Biochemist: The target is a GNAT family N-acetyltransferase from Clostridium: MLLVNYFKSFFDNNYFCGYVGVLDNKIVAISVGMKKPWINGIEYYIDEFCVDYDMQGKGIGSSFIKGIEEDISKQGMNGMILNTEKDFPSYNFYIKNGFKGIDNLVVLGK

The starting nanobody, numbered sequentially, is: QVQLVETGGGLVQPGGSLRLSCTASGFSFSTEVVTWYRQAPGKQRELVAVIFVRRNRTNYTDSVRGRFTISRDNTKNMVYLQMNSLKPEDTAVYYCNVIRRSSWGQGTQVTVSS

Folding the sequences together gives this model.
Amino acid sequence: MLLVNYFKSFFDNNYFCGYVGVLDNKIVAISVGMKKPWINGIEYYIDEFCVDYDMQGKGIGSSFIKGIEEDISKQGMNGMILNTEKDFPSYNFYIKNGFKGIDNLVVLGK
Amino acid sequence: QVQLVETGGGLVQPGGSLRLSCTASGFSFSTEVVTWYRQAPGKQRELVAVIFVRRNRTNYTDSVRGRFTISRDNTKNMVYLQMNSLKPEDTAVYYCNVIRRSSWGQGTQVTVSS
Repeated sequence: MLLVNYFKSFFDNNYFCGYVGVLDNKIVAISVGMKKPWINGIEYYIDEFCVDYDMQGKGIGSSFIKGIEEDISKQGMNGMILNTEKDFPSYNFYIKNGFKGIDNLVVLGK
Repeated sequence: QVQLVETGGGLVQPGGSLRLSCTASGFSFSTEVVTWYRQAPGKQRELVAVIFVRRNRTNYTDSVRGRFTISRDNTKNMVYLQMNSLKPEDTAVYYCNVIRRSSWGQGTQVTVSS
């Protein structure tokens, strides 16, 4: 059974936190992100997301997302957001797991 | 094929230092989350340190925080574990691993003894 555990980073950065998915005493999934305030509350912004190749066809990624959703709700967060490219293979994974595009926003850098 | 090789273990006195190296063949560390685990005799394998892809973020288990440093050299396709202020309870076989792959190397033995 996949165990989903929350972690906070020490010494690396006080803003980062995340989740690890553990199966058979090995990390098989990881999400690194941060709590981000937004107009309607606090959301979990996913900066990095990684799943074991041997586990990708076994629903581990979807179970991991579900575990994260349950924990962010318990912590009082009310959203999950990320940036990805539409031509990346992971895009379809996110859409299948309930993520939706935010079409009226753009990312601007300097 | 894909292989992970750990080196740099040995016998050291308490308070000493060792630097472990992890090399990979068949893939690049530059885009992988890399972990170090250790396993003492009769115990389960436990996570020691992790280095992430973005911004070289790291994290450590509490018992080694402040003493061990994981780092990455992408030009050599290597990951390191610098172990300082070693204690007898650090005695174990140390393994590197990547999250996206399930295979394990043979590990490298670290023995901290008077």

Structural biologist: Every structure and outcome here is a computed prediction, not a laboratory measurement.

Biochemist: Does the binder gain binding with Ile99→Val?

Structural biologist: Yes, it gains predicted binding and becomes the baseline. This CDR3 residue keeps its backbone hydrogen bond to target Lys26 and its packing against target Ile27, Val28 and Cys50, while trading Ile30 for Ala29. Binder Asn97 and Arg101 add contacts, so the smaller side chain may let the loop settle closer.

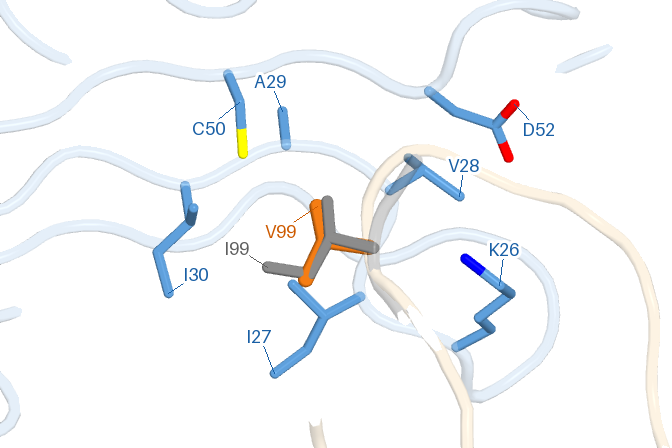
Ile99→Val, old side chain gray and new orange, with target residues including Lys26 to Ile30 and Cys50 in blue. Each close-up shows one of several predicted models, with close polar atoms joined by dashes; the text counts only contacts that most of the models share.

Biochemist: How would binding shift with Arg54→Lys?

Structural biologist: It is predicted not to shift, so the baseline stays. Either CDR2 residue forms a salt bridge with target Asp47 and a backbone hydrogen bond to Glu48, suggesting either positive side chain serves.

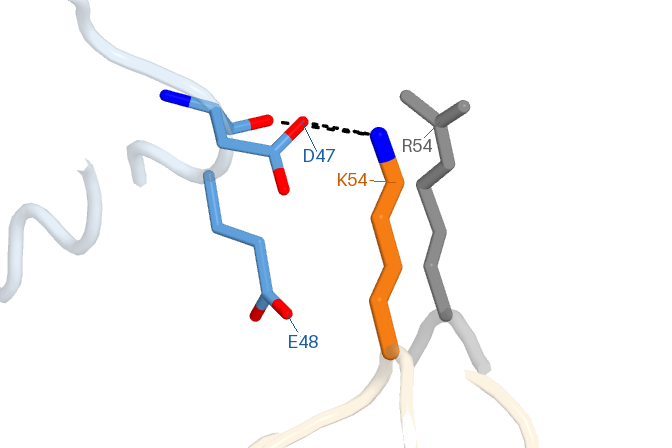
Arg54→Lys beside target Asp47 and Glu48.

Biochemist: Does Val53→Ser give the target a stronger partner?

Structural biologist: No, the prediction is an equivalent one, and valine stays. Serine hydrogen-bonds to target Glu48, but valine already does so through its backbone.

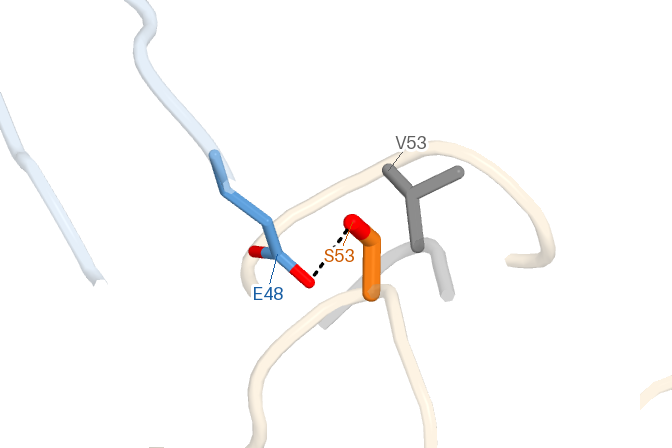
Val53→Ser beside target Glu48.

Biochemist: Should Phe52→Tyr/Arg55→Lys/Asn97→Met count as a gain?

Structural biologist: No, predicted binding falls sharply. In the baseline, Phe52 lies against target Phe11, Ile30 and Val32, Arg55 pairs with target Asp47, and Asn97 hydrogen-bonds to target Lys26. The variant cannot be placed reliably, so contacts cannot tell us which replacement hurts.

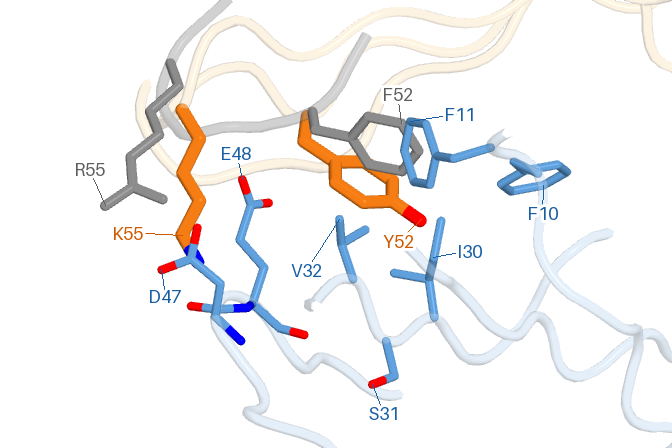
Phe52→Tyr/Arg55→Lys overlaid on the baseline pose, near target Phe11, Ile30, Val32 and Asp47.

Biochemist: What happens to binding with Phe52→Leu?

Structural biologist: Little change is predicted, and phenylalanine stays. Leucine touches target Val32 but no longer Phe11 or Ile30, and binder Arg55 loses its salt bridge. The contacts don't explain why this costs so little.

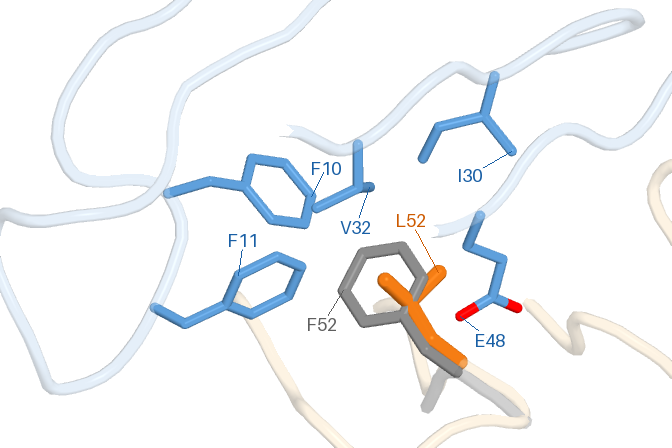
Phe52→Leu near target Phe11, Ile30 and Val32.

Biochemist: Does Arg55→Lys alone make a stronger partner?

Structural biologist: No, it is modelled as equivalent and isn't kept. Lysine loses the salt bridge to target Asp47 and finds no lasting contact, so that bridge seems dispensable here.

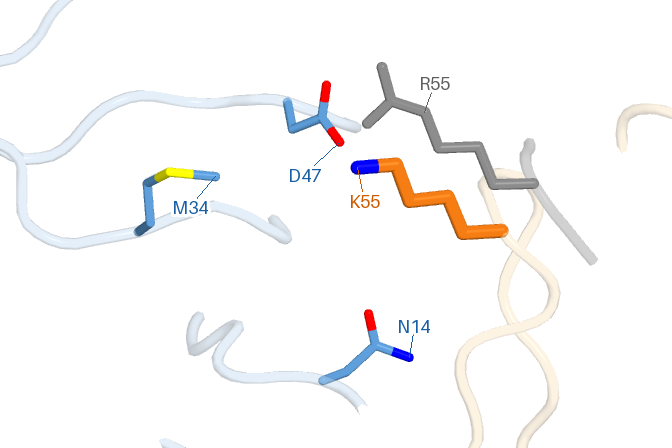
Arg55→Lys near target Asn14, Met34 and Asp47.

Biochemist: Is Phe52→Met/Arg54→Lys/Thr58→Arg a gain-of-binding variant?

Structural biologist: Yes, predicted binding improves, and all three enter the baseline. Met52 keeps the packing on target Phe11, Ile30 and Val32 and adds Glu48. Lys54 preserves the bridge to target Asp47, and Arg58 grazes target Phe11, where threonine had no stable contact. Flexible methionine may fit this surface better, but this round cannot apportion credit.

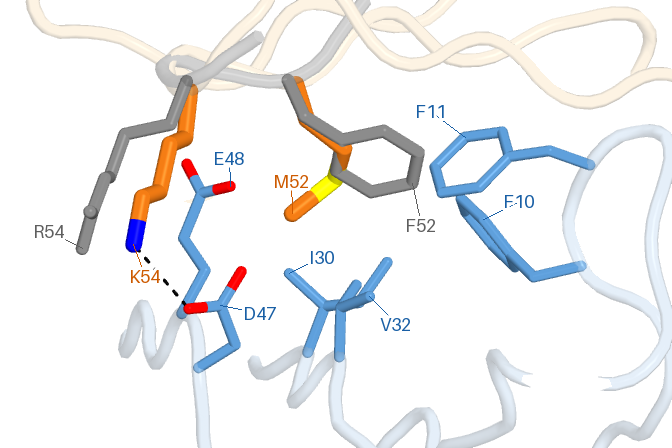
Phe52→Met/Arg54→Lys near target Phe11, Ile30, Val32, Asp47 and Glu48.

Biochemist: How would binding respond to Asn97→Gln?

Structural biologist: It is expected to weaken, so asparagine stays. Glutamine still rests against target Lys26 but loses the hydrogen bond, probably because its extra methylene misplaces the amide.

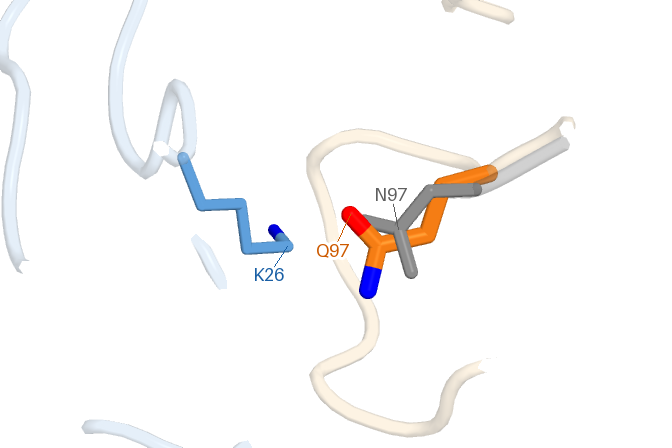
Asn97→Gln beside target Lys26.

Biochemist: Would Lys54→Asn/Arg101→Lys/Ser102→Phe make a stronger partner than the baseline?

Structural biologist: No, a far weaker one is predicted, with no dependable bound arrangement. In the baseline, Lys54 pairs with target Asp47, Arg101's backbone bonds to target Lys26, and Ser102 brushes target Lys26 and Asp54. Lost charge or added bulk could each be responsible.

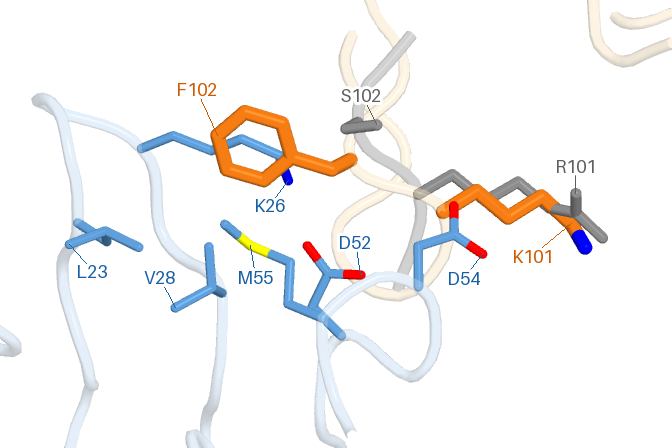
Arg101→Lys/Ser102→Phe overlaid on the baseline pose, near target Lys26, Asp52 and Asp54.

Biochemist: Does Asn59→Leu gain binding?

Structural biologist: No, it is computed to be neutral and isn't adopted. Asparagine packs against target Phe10 and hydrogen-bonds to its backbone, whereas leucine meets target Phe7. New hydrophobic contact may offset the lost bond.

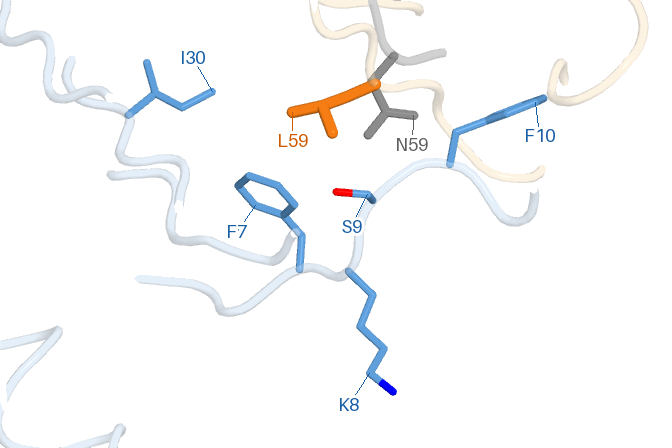
Asn59→Leu near target Phe7, Ser9 and Phe10.

Biochemist: How would binding shift with Lys54→Arg/Arg58→Thr/Val99→Ile?

Structural biologist: The prediction is weaker binding, so the baseline holds. Arg54 retains the bridge to target Asp47, Thr58 makes only glancing contacts, and Ile99 trades target Ala29 for Ile30 and Val51. The first round makes isoleucine a suspect, though it isn't isolated here.

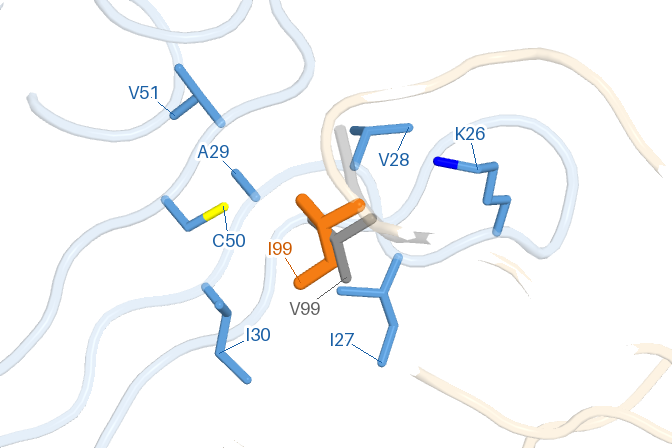
Val99→Ile near target Lys26 to Ile30, Cys50 and Val51.

Biochemist: Does the target get a stronger partner from Asn59→Ser?

Structural biologist: No, an equivalent one is expected, and asparagine remains. Serine keeps the bond to target Phe10's backbone and adds contact with Phe11, so it apparently does much the same job.

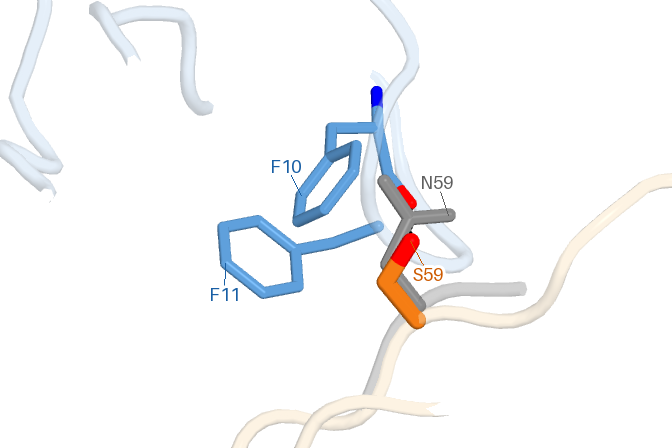
Asn59→Ser beside target Phe10 and Phe11.

Biochemist: Should Arg57→Met be considered a gain?

Structural biologist: Yes, it gains predicted binding and joins the baseline. Arginine forms salt bridges with target Asp47 and Glu48 and touches Phe11 and Phe16. Methionine gives up those bridges and nestles among target Phe10, Phe16 and Val32. Binder Arg58 gains a backbone-to-backbone hydrogen bond with target Phe11, and binder Asn59 bonds to target Ser9's backbone. A nonpolar side chain probably suits this greasy patch, helping CDR2 align with the target loop.

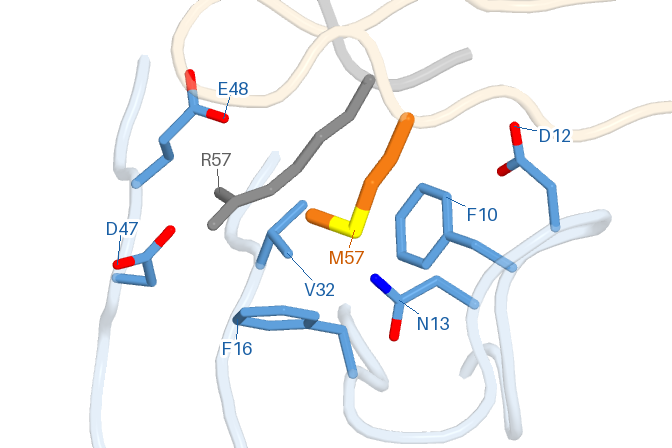
Arg57→Met near target Phe10, Phe16, Val32, Asp47 and Glu48.

Biochemist: What would Arg55→Gly/Arg58→Thr/Ser102→Lys do to binding?

Structural biologist: It is predicted to weaken greatly. Gly55 loses arginine's contacts with target Phe16 and Asp47. Thr58 loses the backbone bond to target Phe11 and a salt bridge to Asp12. Lys102 merely leans on target Asp54, whereas serine hydrogen-bonds to it and Asp52. Any of these losses could contribute.

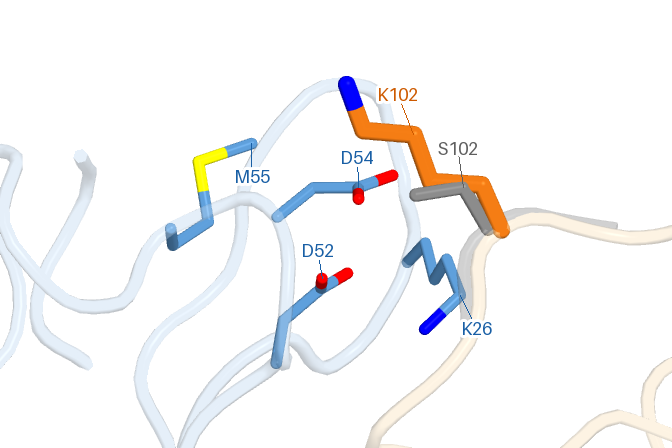
Ser102→Lys near target Lys26, Asp52, Asp54 and Met55.

Biochemist: Is the binder a stronger partner with Arg100→Pro?

Structural biologist: No, it is modelled as much weaker. Proline keeps the backbone pairing with target Tyr53, but loses arginine's additional hydrogen bond there and exchanges target Cys50 for Asp52. Binder Val33, Met52 and Val53 also lose contacts, so the rigid ring may distort CDR3 and disturb the wider interface.

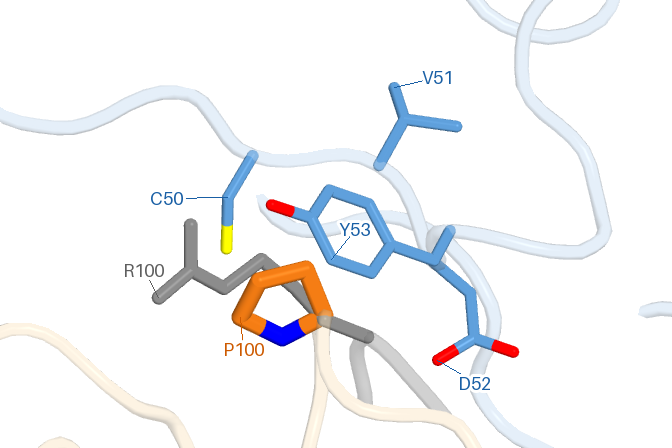
Arg100→Pro beside target Cys50 to Tyr53.

Biochemist: Does Met57→Leu/Asn59→Leu/Arg100→Met gain binding?

Structural biologist: No, the predicted effect is neutral, and the baseline stands. Leu57 keeps target Phe10 and Phe16, swapping Val32 for Asn13. Leu59 loses the bond to target Ser9 but reaches Phe7. Met100 retains packing on target Cys50 and Tyr53 and the backbone pairing, suggesting arginine's charge is dispensable in this combination.

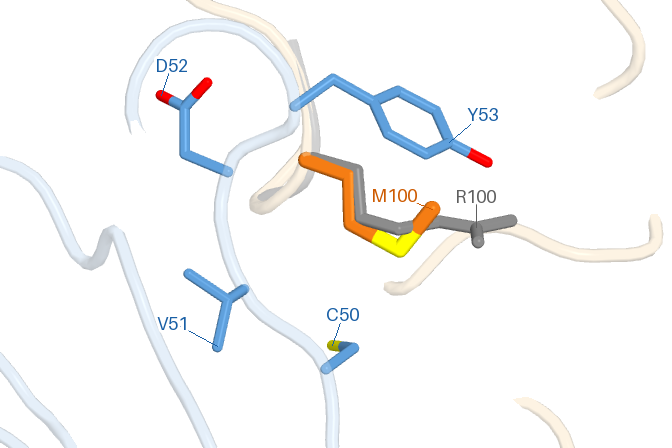
Arg100→Met beside target Cys50 to Tyr53.

Biochemist: Which design is best overall?

Structural biologist: The one carrying Phe52→Met/Arg54→Lys/Arg57→Met/Thr58→Arg/Ile99→Val. It is predicted to bind far better than the start, with moderate confidence in its interface: QVQLVETGGGLVQPGGSLRLSCTASGFSFSTEVVTWYRQAPGKQRELVAVIMVKRNMRNYTDSVRGRFTISRDNTKNMVYLQMNSLKPEDTAVYYCNVVRRSSWGQGTQVTVSS

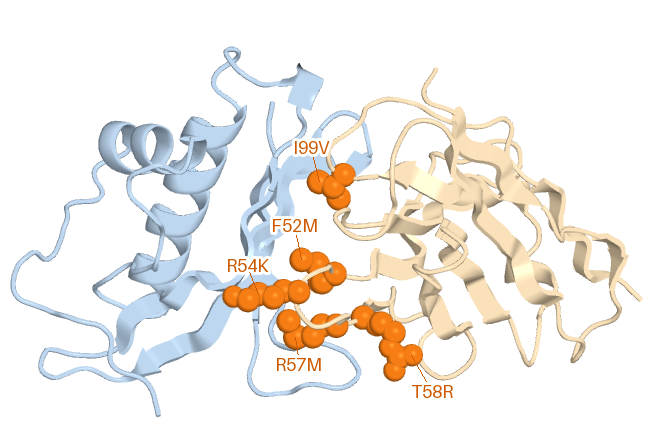
The final complex, target pale blue and binder pale orange, with changed side chains as orange spheres.

Biochemist: What does this target want from a binder?

Structural biologist: In CDR2, the predictions favor nonpolar side chains at binder positions 52 and 57, both methionine in the best design, against target Phe10, Phe16, Ile30 and Val32. Lysine or arginine suits position 54, opposite target Asp47. Binder Arg58 engages target Phe11 and Asp12, though its own contribution is uncertain, while positions 53 and 59 tolerate the alternatives tried.

In CDR3, they favor compact Val99 against the target strands, Asn97 bonding to target Lys26, and a long, flexible residue at 100 along target Cys50 and Tyr53. Binder Ser102 supplies hydrogen bonds to target Asp52 and Asp54, and framework Tyr37, Leu47 and Trp104 cover target Lys26 and Ile27.

The predictions argue against glutamine at 97, isoleucine at 99, proline at 100 and keeping arginine at 57 just for its salt bridges. Large residues at 102 also deserve caution, although they appear only alongside other replacements.